# Reading a nanobody interface on a bacterial DUF1905 domain

The surface this nanobody covers on its target, a bacterial DUF1905 domain-containing protein, is largely made of β-strands rich in aromatic side chains. Positively charged residues lie along one side, and a loop leading into a short helix borders another.

Target sequence: MSYRFSAKIWQYKTAGGWYFVSVPERLSKEIRKCNKDLEQGWGRLKARVKTGSSEWDTAIWYDSKMVSYILPLNAPIRRKENLITGMRIVVEVRV

Starting nanobody, 113 residues: QVQLQESGGGLVQPGGSLRLSCAASGTIDGLPNAGWYRQAPGKERELVASIRYNGDTKYAESVEGRFTISRDNVKNTLYLQMNSLKPEDTAMYYCRDLVTGSWGQGTQVTVSS

Computed backbone of the complex, before any changes:
């Protein structure tokens, strides 16, 4: 099933830092309810993701403090789509 | 495509220690979510330890208190410190990038008198 949403890009504060968007809480609850049996450790789900002109395979993780799945944005995708922290993007996630 | 190369395996006596390394190449982002798995002969591959982007760690019950996963973000290297080794820890150990699902080639750990 595909889920489409808008989210802000955020960066985790570590050396070098990693970049993410969060799946909105309402959609995260729906995704988890429907896909609980497919989750691997720490709520990991395989996902196919689309934003702008890019489509790629990755994974999402459930973060219990945020009550949301988080989706990593790797450097090649960020360069191709000109993604930076704070930008709001439209994302489609198929789990 | 991320490439993973494990090292540090070998033969060790019960009670001994080993430190496994996993060097990641072909990635600028390194290993934000990664883990160590092992596979003993005739058994399925199992998760041993994992580390997330925020530093949280998780361990299989059988290794908790004896094994420590860590990561060097500058070197893009994942480590597994294995202390108080037991014969049942004998297995091929694999590094995995949990973002892409990519596996390393594995490094053999043998614990035997």
């Amino acid at each position: 099933m595909s889920y489409r949403f808008s989210a802000k890009i955020w960066q985790y504060k570590t050396a070098g830092g990693w970049y993410f968007v969060s799946v909105p809480e309402r959609l995260s609850k729906e995704i988890r309810k429907c896909n609980k049996d497919l989750e691997q450790g720490w709520g990991r789900l395989k996902a196919r993701v689309k934003t702008g002109s890019s489509e790629w395979d990755t994974a999402i993780w459930y973060d219990s403090k945020m009550v949301s799945y988080i989706l990593p944005l790797n450097a090649p995708i960020r360069r191709k789509e000109n993604l930076i922290t704070g930008m709001r993007i439209v994302v489609e996630v198929r789990v | 495509q991320v490439q993973l190369q494990e090292s540090g395996g070998g033969l060790v006596q019960p009670g001994g220690s080993l430190r496994l390394s996993c060097a990641a190449s072909g990635t600028i982002d390194g290993l934000p979510n990664a883990g160590w798995y092992r596979q003993a002969p005739g058994k399925e591959r199992e998760l041993v330890a994992s580390i997330r982007y925020n530093g949280d760690t998780k361990y299989a019950e059988s290794v908790e208190g004896r094994f420590t996963i860590s990561r060097d973000n500058v070197k893009n290297t994942l480590y597994l410190q294995m202390n108080s080794l037991k014969p049942e820890d004998t297995a091929m150990y694999y590094c995995r990038d949990l973002v892409t699902g990519s596996w390393g080639q594995g490094t053999q750990v043998t614990v035997s008198s």

Numbering runs sequentially along each chain and follows no antibody scheme. All structures and binding effects here come from computation, and none is measured.

At the start, the binder's CDR1 lies across target W18 and W61 and reaches the helix at A75 and R78. CDR2 meets target W42 and an aromatic patch formed by W10, Y12, W18 and F20, while CDR3 sits by target R44, W61 and P72. Each design makes substitutions in the binder and is compared with the current lead, initially the starting nanobody.

## 1. L31T+L98S

L31 in CDR1 only grazes target W18. L98 in CDR3 rests against target R44 and hydrogen-bonds to it through the backbone.

The pair is predicted to be neutral, so the starting design remains the lead. T31 is just as peripheral, and S98 gives up the packing but keeps the backbone bond. Amid small shifts elsewhere, binder P32 gains contact with target F20 and W61. The leucine side chain at 98 appears dispensable, although compensation is possible.

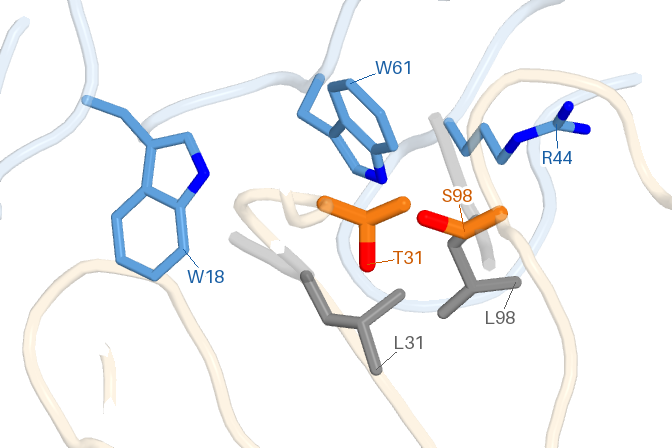
L98S and L31T near target W18, R44 and W61, with old side chains in gray, new ones in orange and target residues in blue. Only one of the repeated predictions is pictured each time, with dashes for its possible hydrogen bonds; the text follows the consensus of the predictions, so the two can differ.

## 2. L31F+P32Q

Both positions lie in CDR1, where L31 brushes target W18 and P32 sits against it.

This combination is predicted to be beneficial and becomes the current lead. F31 still makes little contact, but Q32 reaches target F20 as well as W18. Binder S50 and D56 make new contacts with target W42, while R52 loses a hydrogen bond to the backbone of target Y62. Glutamine's longer reach may help, as may freeing the loop from proline, but neither substitution can be credited alone.

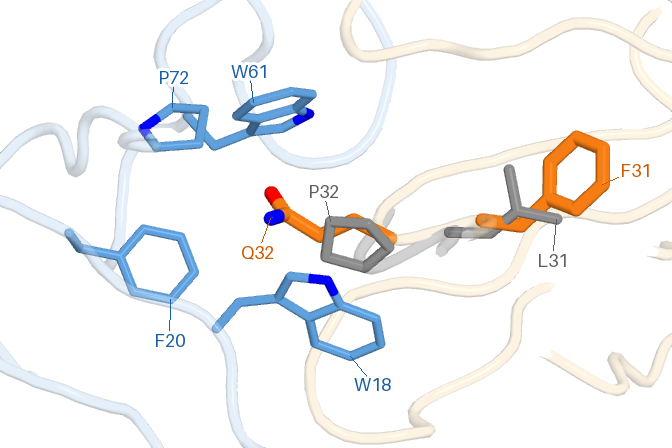
P32Q and L31F with target W18, F20, W61 and P72.

## 3. Y53D+T57I

In CDR2, Y53 nestles among target Y12, W18, F20 and I70, whereas T57 hardly meets target W42.

The result is predicted to be severely harmful, and the design is dropped. The binder can no longer be placed reliably on the target. The likelier cause is Y53D, which puts a small, charged group where a ring fills a hydrophobic pocket, though T57I may contribute.

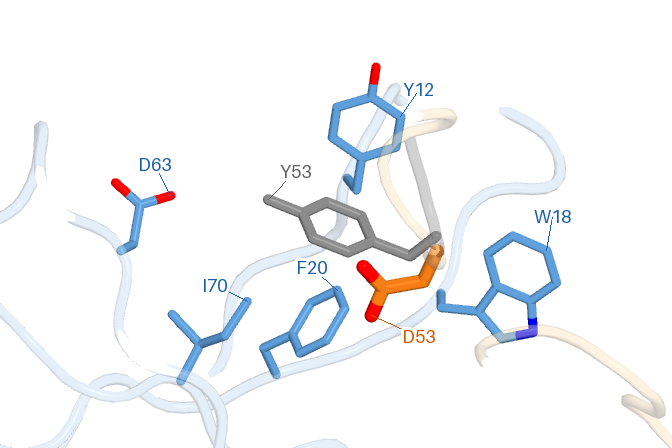
Y53D overlaid on the lead's pose, among target Y12, W18, F20, D63 and I70.

## 4. S50V+T57W

S50 in CDR2 hydrogen-bonds to target W42, and T57 lies at the fringe of the same residue.

These substitutions are predicted to be deleterious, so the lead stands. V50 replaces the hydrogen bond with nonpolar contact, and W57 remains marginal despite its size. Losing the serine hydroxyl may matter, but binder R52 and Y53 gain hydrogen bonds, so the contacts give no clear explanation.

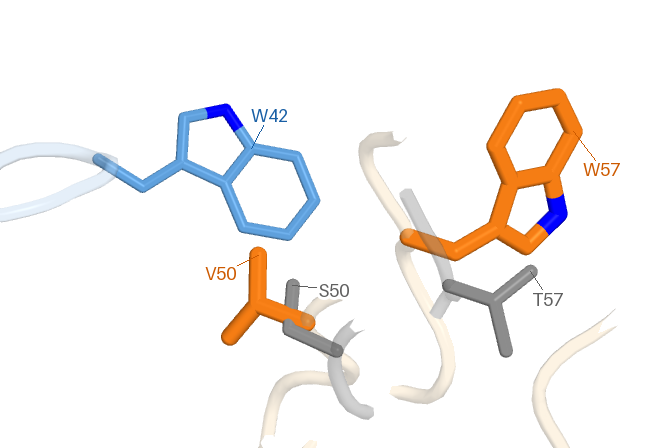
S50V and T57W beside target W42.

## 5. F31P+A34M

F31 skims target W18, and A34, also in CDR1, has no consistent contact with the target.

A strongly deleterious effect is predicted, and neither substitution is kept. No dependable binding pose emerges. Since these residues contribute so little direct contact, the damage may be internal: proline restricts the backbone, and methionine may crowd the base of the loop.

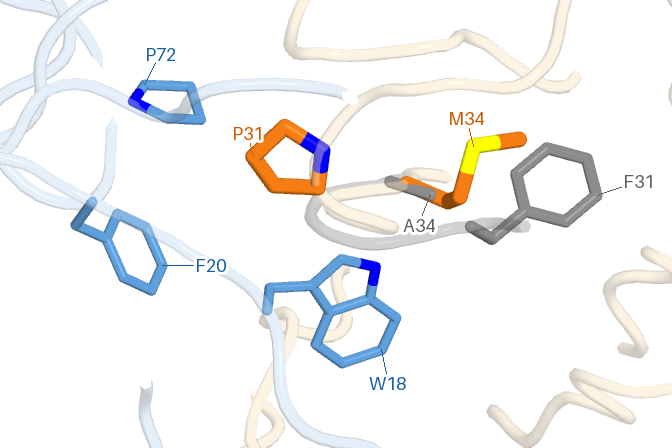
F31P and A34M overlaid on the lead's pose, with target W18, F20 and P72.

## 6. V99L

V99 in CDR3 leans against target W61.

Adding a single methylene group is predicted to be very harmful, and valine stays. L99 contacts target P72 instead of W61, and neighboring binder L98 loses its packing against target R44. The site seems to suit a compact, β-branched side chain, with the longer leucine disturbing how CDR3 sits. A chemically conservative substitution can still be a poor geometric fit.

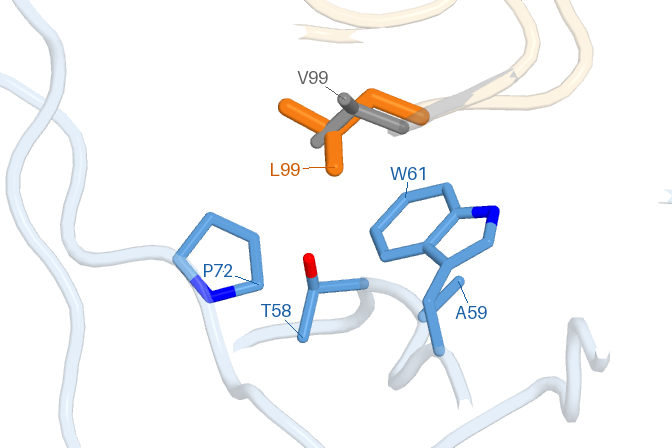
V99L with target T58, A59, W61 and P72.

## 7. Y53E+T57V

The CDR2 positions are again Y53, enclosed by target Y12, W18, F20 and I70, and T57, at the edge of target W42.

The pair is predicted to be highly deleterious and is set aside. The model finds no convincing way to dock it. Glutamate is longer than aspartate but still offers no ring, and it would bring negative charge near target D63. Position 53 is again the main suspect, although T57V is not isolated.

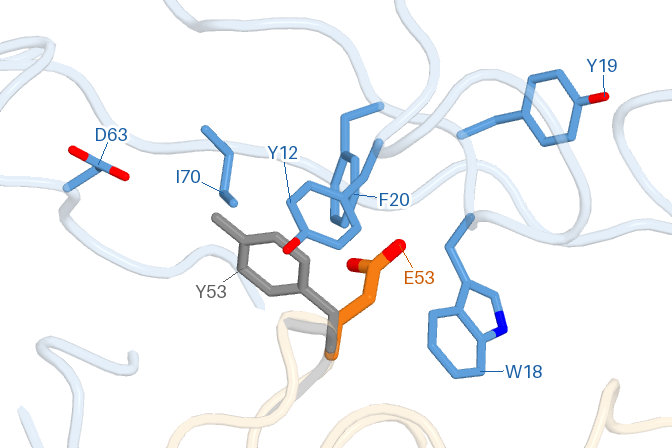
Y53E overlaid on the lead's pose, among target Y12, W18, Y19, F20, D63 and I70.

## 8. R52I+L98Q

R52 in CDR2 lies against target W42. L98 in CDR3 holds target R44 through packing and a backbone hydrogen bond.

Together the substitutions are predicted to be harmless but bring no gain, leaving the lead unchanged. I52 still meets W42, and Q98 preserves both interactions with R44. Position 52 apparently does not need a positive charge. As in design 1, position 98 accepts a polar residue, plausibly because its hydrogen bond belongs to the backbone.

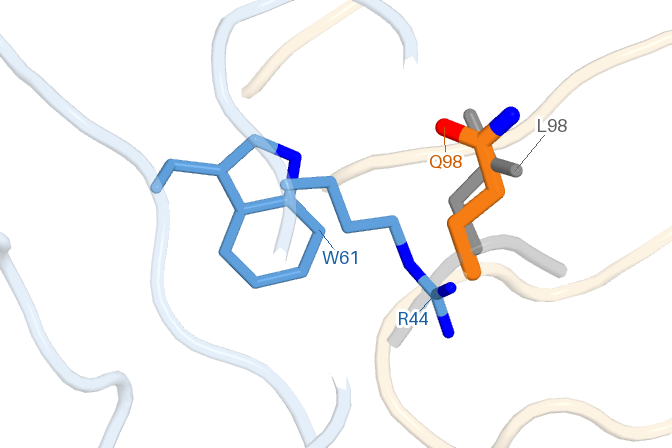
L98Q next to target R44 and W61.

## 9. F31I+Q32V

In CDR1, F31 has only glancing contact with target W18, while Q32 lies against target W18 and F20.

The effect is predicted to be strongly harmful, and the lead keeps F31 and Q32. I31 and V32 touch the same target residues as their predecessors, and a few contacts even appear elsewhere, so the contacts do not explain the loss. One possibility is that adjacent β-branched residues strain the loop.

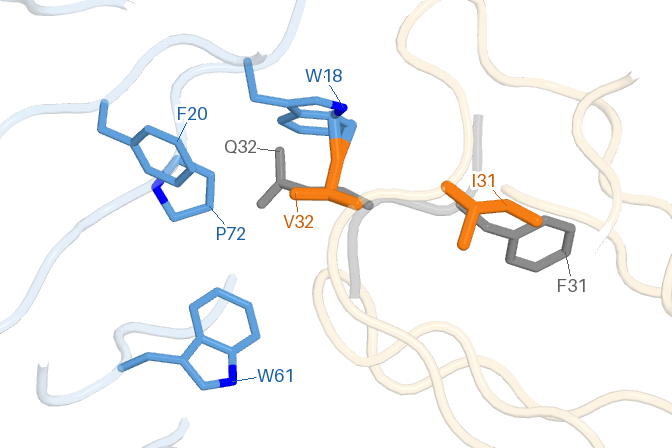
Q32V and F31I with target W18, F20, W61 and P72.

## 10. D29L

D29 in CDR1 fits against target N74 and A75. It hydrogen-bonds to the backbone of A75 and, through its own backbone, to target W18.

Leucine here is predicted to be severely deleterious and is rejected. The modelled complex loses any well-defined arrangement. Target A75 begins a helix, where exposed backbone NH groups welcome a negatively charged acceptor. Leucine is similar to aspartate in shape but cannot play that role.

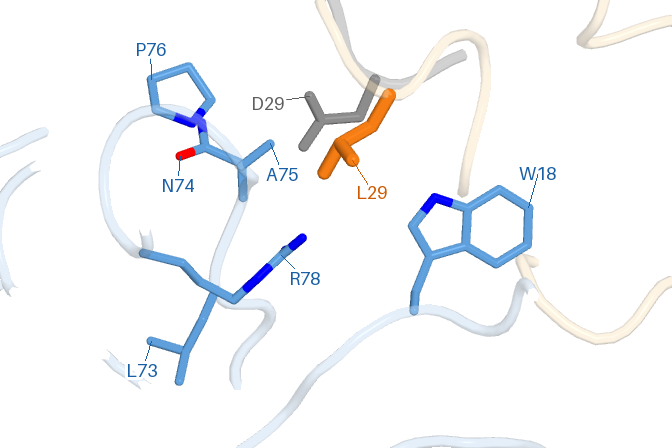
D29L overlaid on the lead's pose, with target W18, L73, N74, A75, P76 and R78.

## 11. Q32L+L98F

Q32 in CDR1 contacts target W18 and F20, and L98 in CDR3 sits against target R44 with a backbone hydrogen bond.

This more hydrophobic pair is predicted to be harmful and is not carried forward. L32 adds contact with target P72, while F98 keeps the backbone bond but turns its packing toward target W42 and W61. The added contacts leave the decline unexplained. Designs 9 and 11 both hint that glutamine suits position 32, though each includes another substitution.

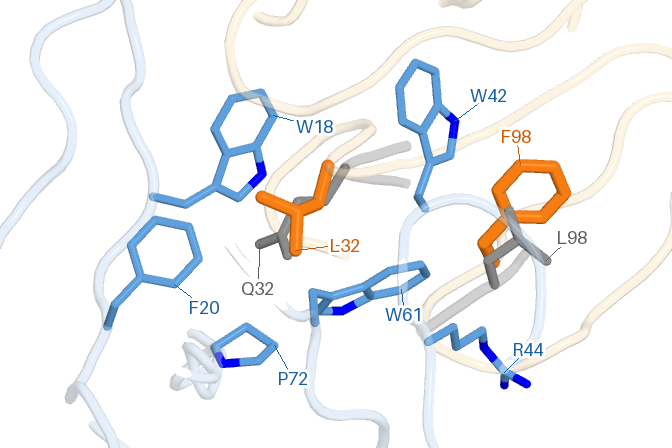
Q32L and L98F with target W18, F20, W42, R44, W61 and P72.

## 12. Y53V

Here Y53 of CDR2, which touches target Y12, W18, F20 and I70, is changed alone.

Valine is predicted to be very deleterious, so tyrosine is retained. Once more, the binder has no trustworthy placement. This substitution introduces no charge, so hydrophobicity alone is evidently insufficient. Taken with designs 3 and 7, it suggests that the pocket needs a large aromatic ring.

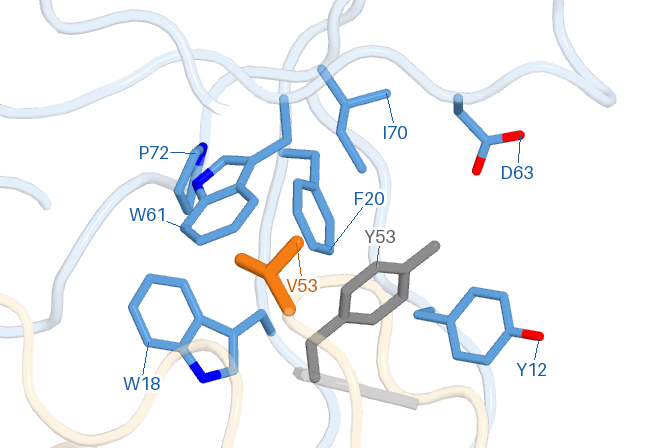
Y53V with target Y12, W18, F20, W61, D63, I70 and P72.

## 13. R96E

R96 in CDR3 sits close to target R44, placing like charges side by side.

Reversing the charge is predicted to be neutral, and the lead retains R96. E96 makes only faint contact with R44 and forms no salt bridge. The apparent repulsion probably costs little, and an opposite charge may need better placement to be useful.

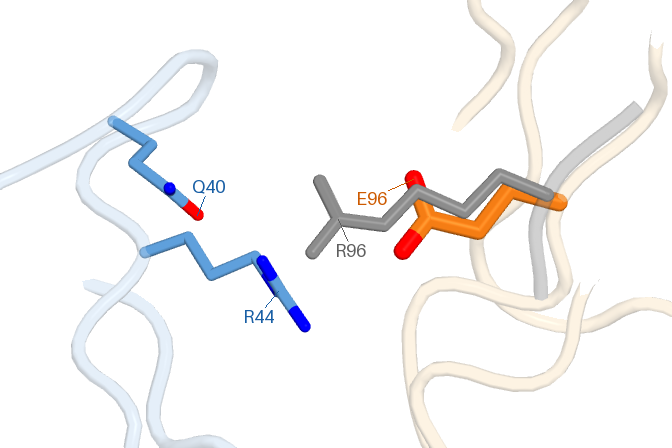
R96E near target Q40 and R44.

## 14. D29Y

D29 ties CDR1 to target W18, N74 and A75, including the hydrogen bond to the backbone of A75.

The prediction for tyrosine is strongly harmful, and aspartate stays. No credible complex is obtained. Tyrosine can form hydrogen bonds, but its uncharged hydroxyl sits at the far end of a bulky ring, probably a poor match for the start of the helix.

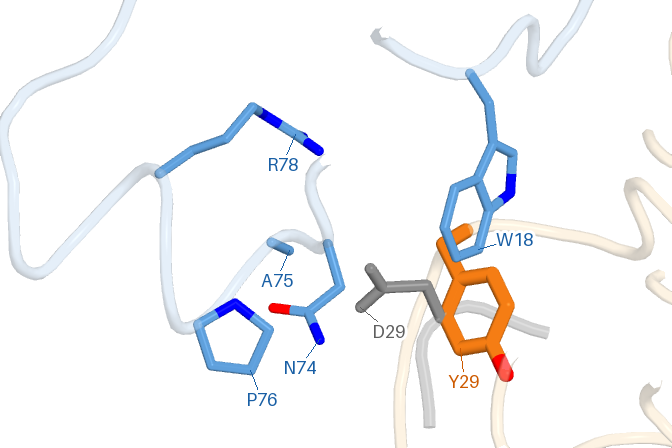
D29Y overlaid on the lead's pose, with target W18, N74, A75, P76 and R78.

## 15. D29S+D56Y

D29 in CDR1 engages target W18, N74 and A75, while D56 in CDR2 rests on target W42.

This design is predicted to be highly deleterious and is discarded. Its position on the target is left uncertain. D56Y may share the blame, but the result fits designs 10 and 14: even small, polar serine lacks the charge and reach of aspartate.

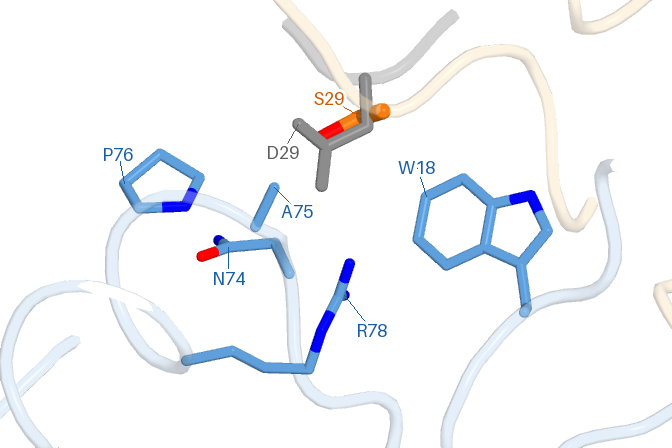
D29S overlaid on the lead's pose, with target W18, N74, A75, P76 and R78.

## 16. R52Y+G101D

R52 in CDR2 contacts target W42, and G101 in CDR3 comes just within reach of target R44.

The combination is predicted to be helpful and becomes the current lead. Y52 spans target W42 and W61, while D101 forms salt bridges with target R44 and K46. The ring covers a tryptophan that neither arginine nor isoleucine reaches, and the carboxylate seems better placed than E96 in design 13. Either substitution, or both, could account for the gain.

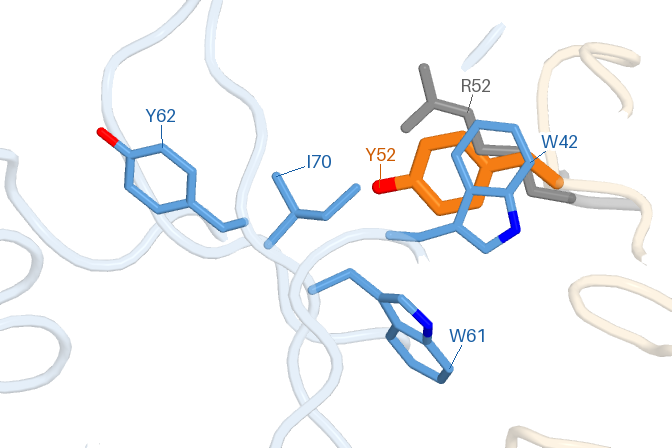
R52Y with target W42, W61, Y62 and I70.

## 17. N33F

N33 in CDR1 lies against target W61.

Phenylalanine is predicted to be beneficial, and this design takes the lead. F33 contacts target F20 as well as W61. Binder Q32 gives up its contact with F20, and Y53 reaches target W10. As the only substitution, N33F earns the credit, probably because a nonpolar ring fills the space between the target's aromatics better than a small amide.

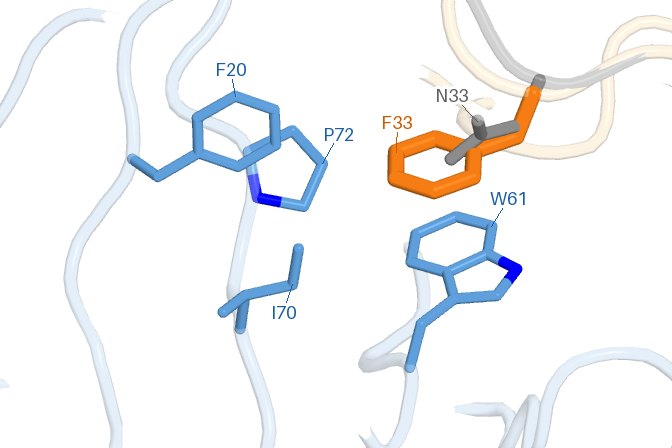
N33F among target F20, W61, I70 and P72.

## What the target wants from a binder

The best design overall is design 17, which carries L31F+P32Q+N33F+R52Y+G101D. Its modelled interface is confident, and it is predicted to bind far better than the starting nanobody.

Final sequence: QVQLQESGGGLVQPGGSLRLSCAASGTIDGFQFAGWYRQAPGKERELVASIYYNGDTKYAESVEGRFTISRDNVKNTLYLQMNSLKPEDTAMYYCRDLVTDSWGQGTQVTVSS

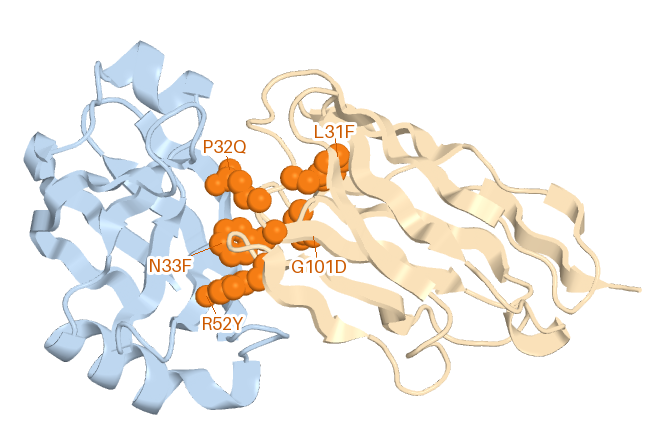
The final complex, with the target in pale blue, the binder in pale orange and side chains that differ from the start as orange spheres.

The predictions favor aromatic rings on the target's aromatic strands. Binder Y53 fills the pocket of target W10, Y12, W18, F20 and I70, F33 links target F20 and W61, and Y52 covers target W42 and W61. Binder position 99 favors compact valine against target W61 and P72.

At the edges, the predictions favor well-placed carboxylates. Binder D29 hydrogen-bonds to the start of the target helix and, in the final model, pairs with target R78, while D101 meets target R44 and K46. Support for Y52 and D101 is joint, as it is for F31 and Q32. Binder position 96 tolerates either charge, and position 98 appears to accept polar side chains while keeping its backbone bond.

The changes to avoid are replacing D29, putting a small or acidic residue at 53, and lengthening V99 to leucine. Paired substitutions also argue for caution with proline or β-branched residues around 31 and 32. Extra hydrophobic bulk is no general remedy: the predictions favor it where its shape fits between the target's rings.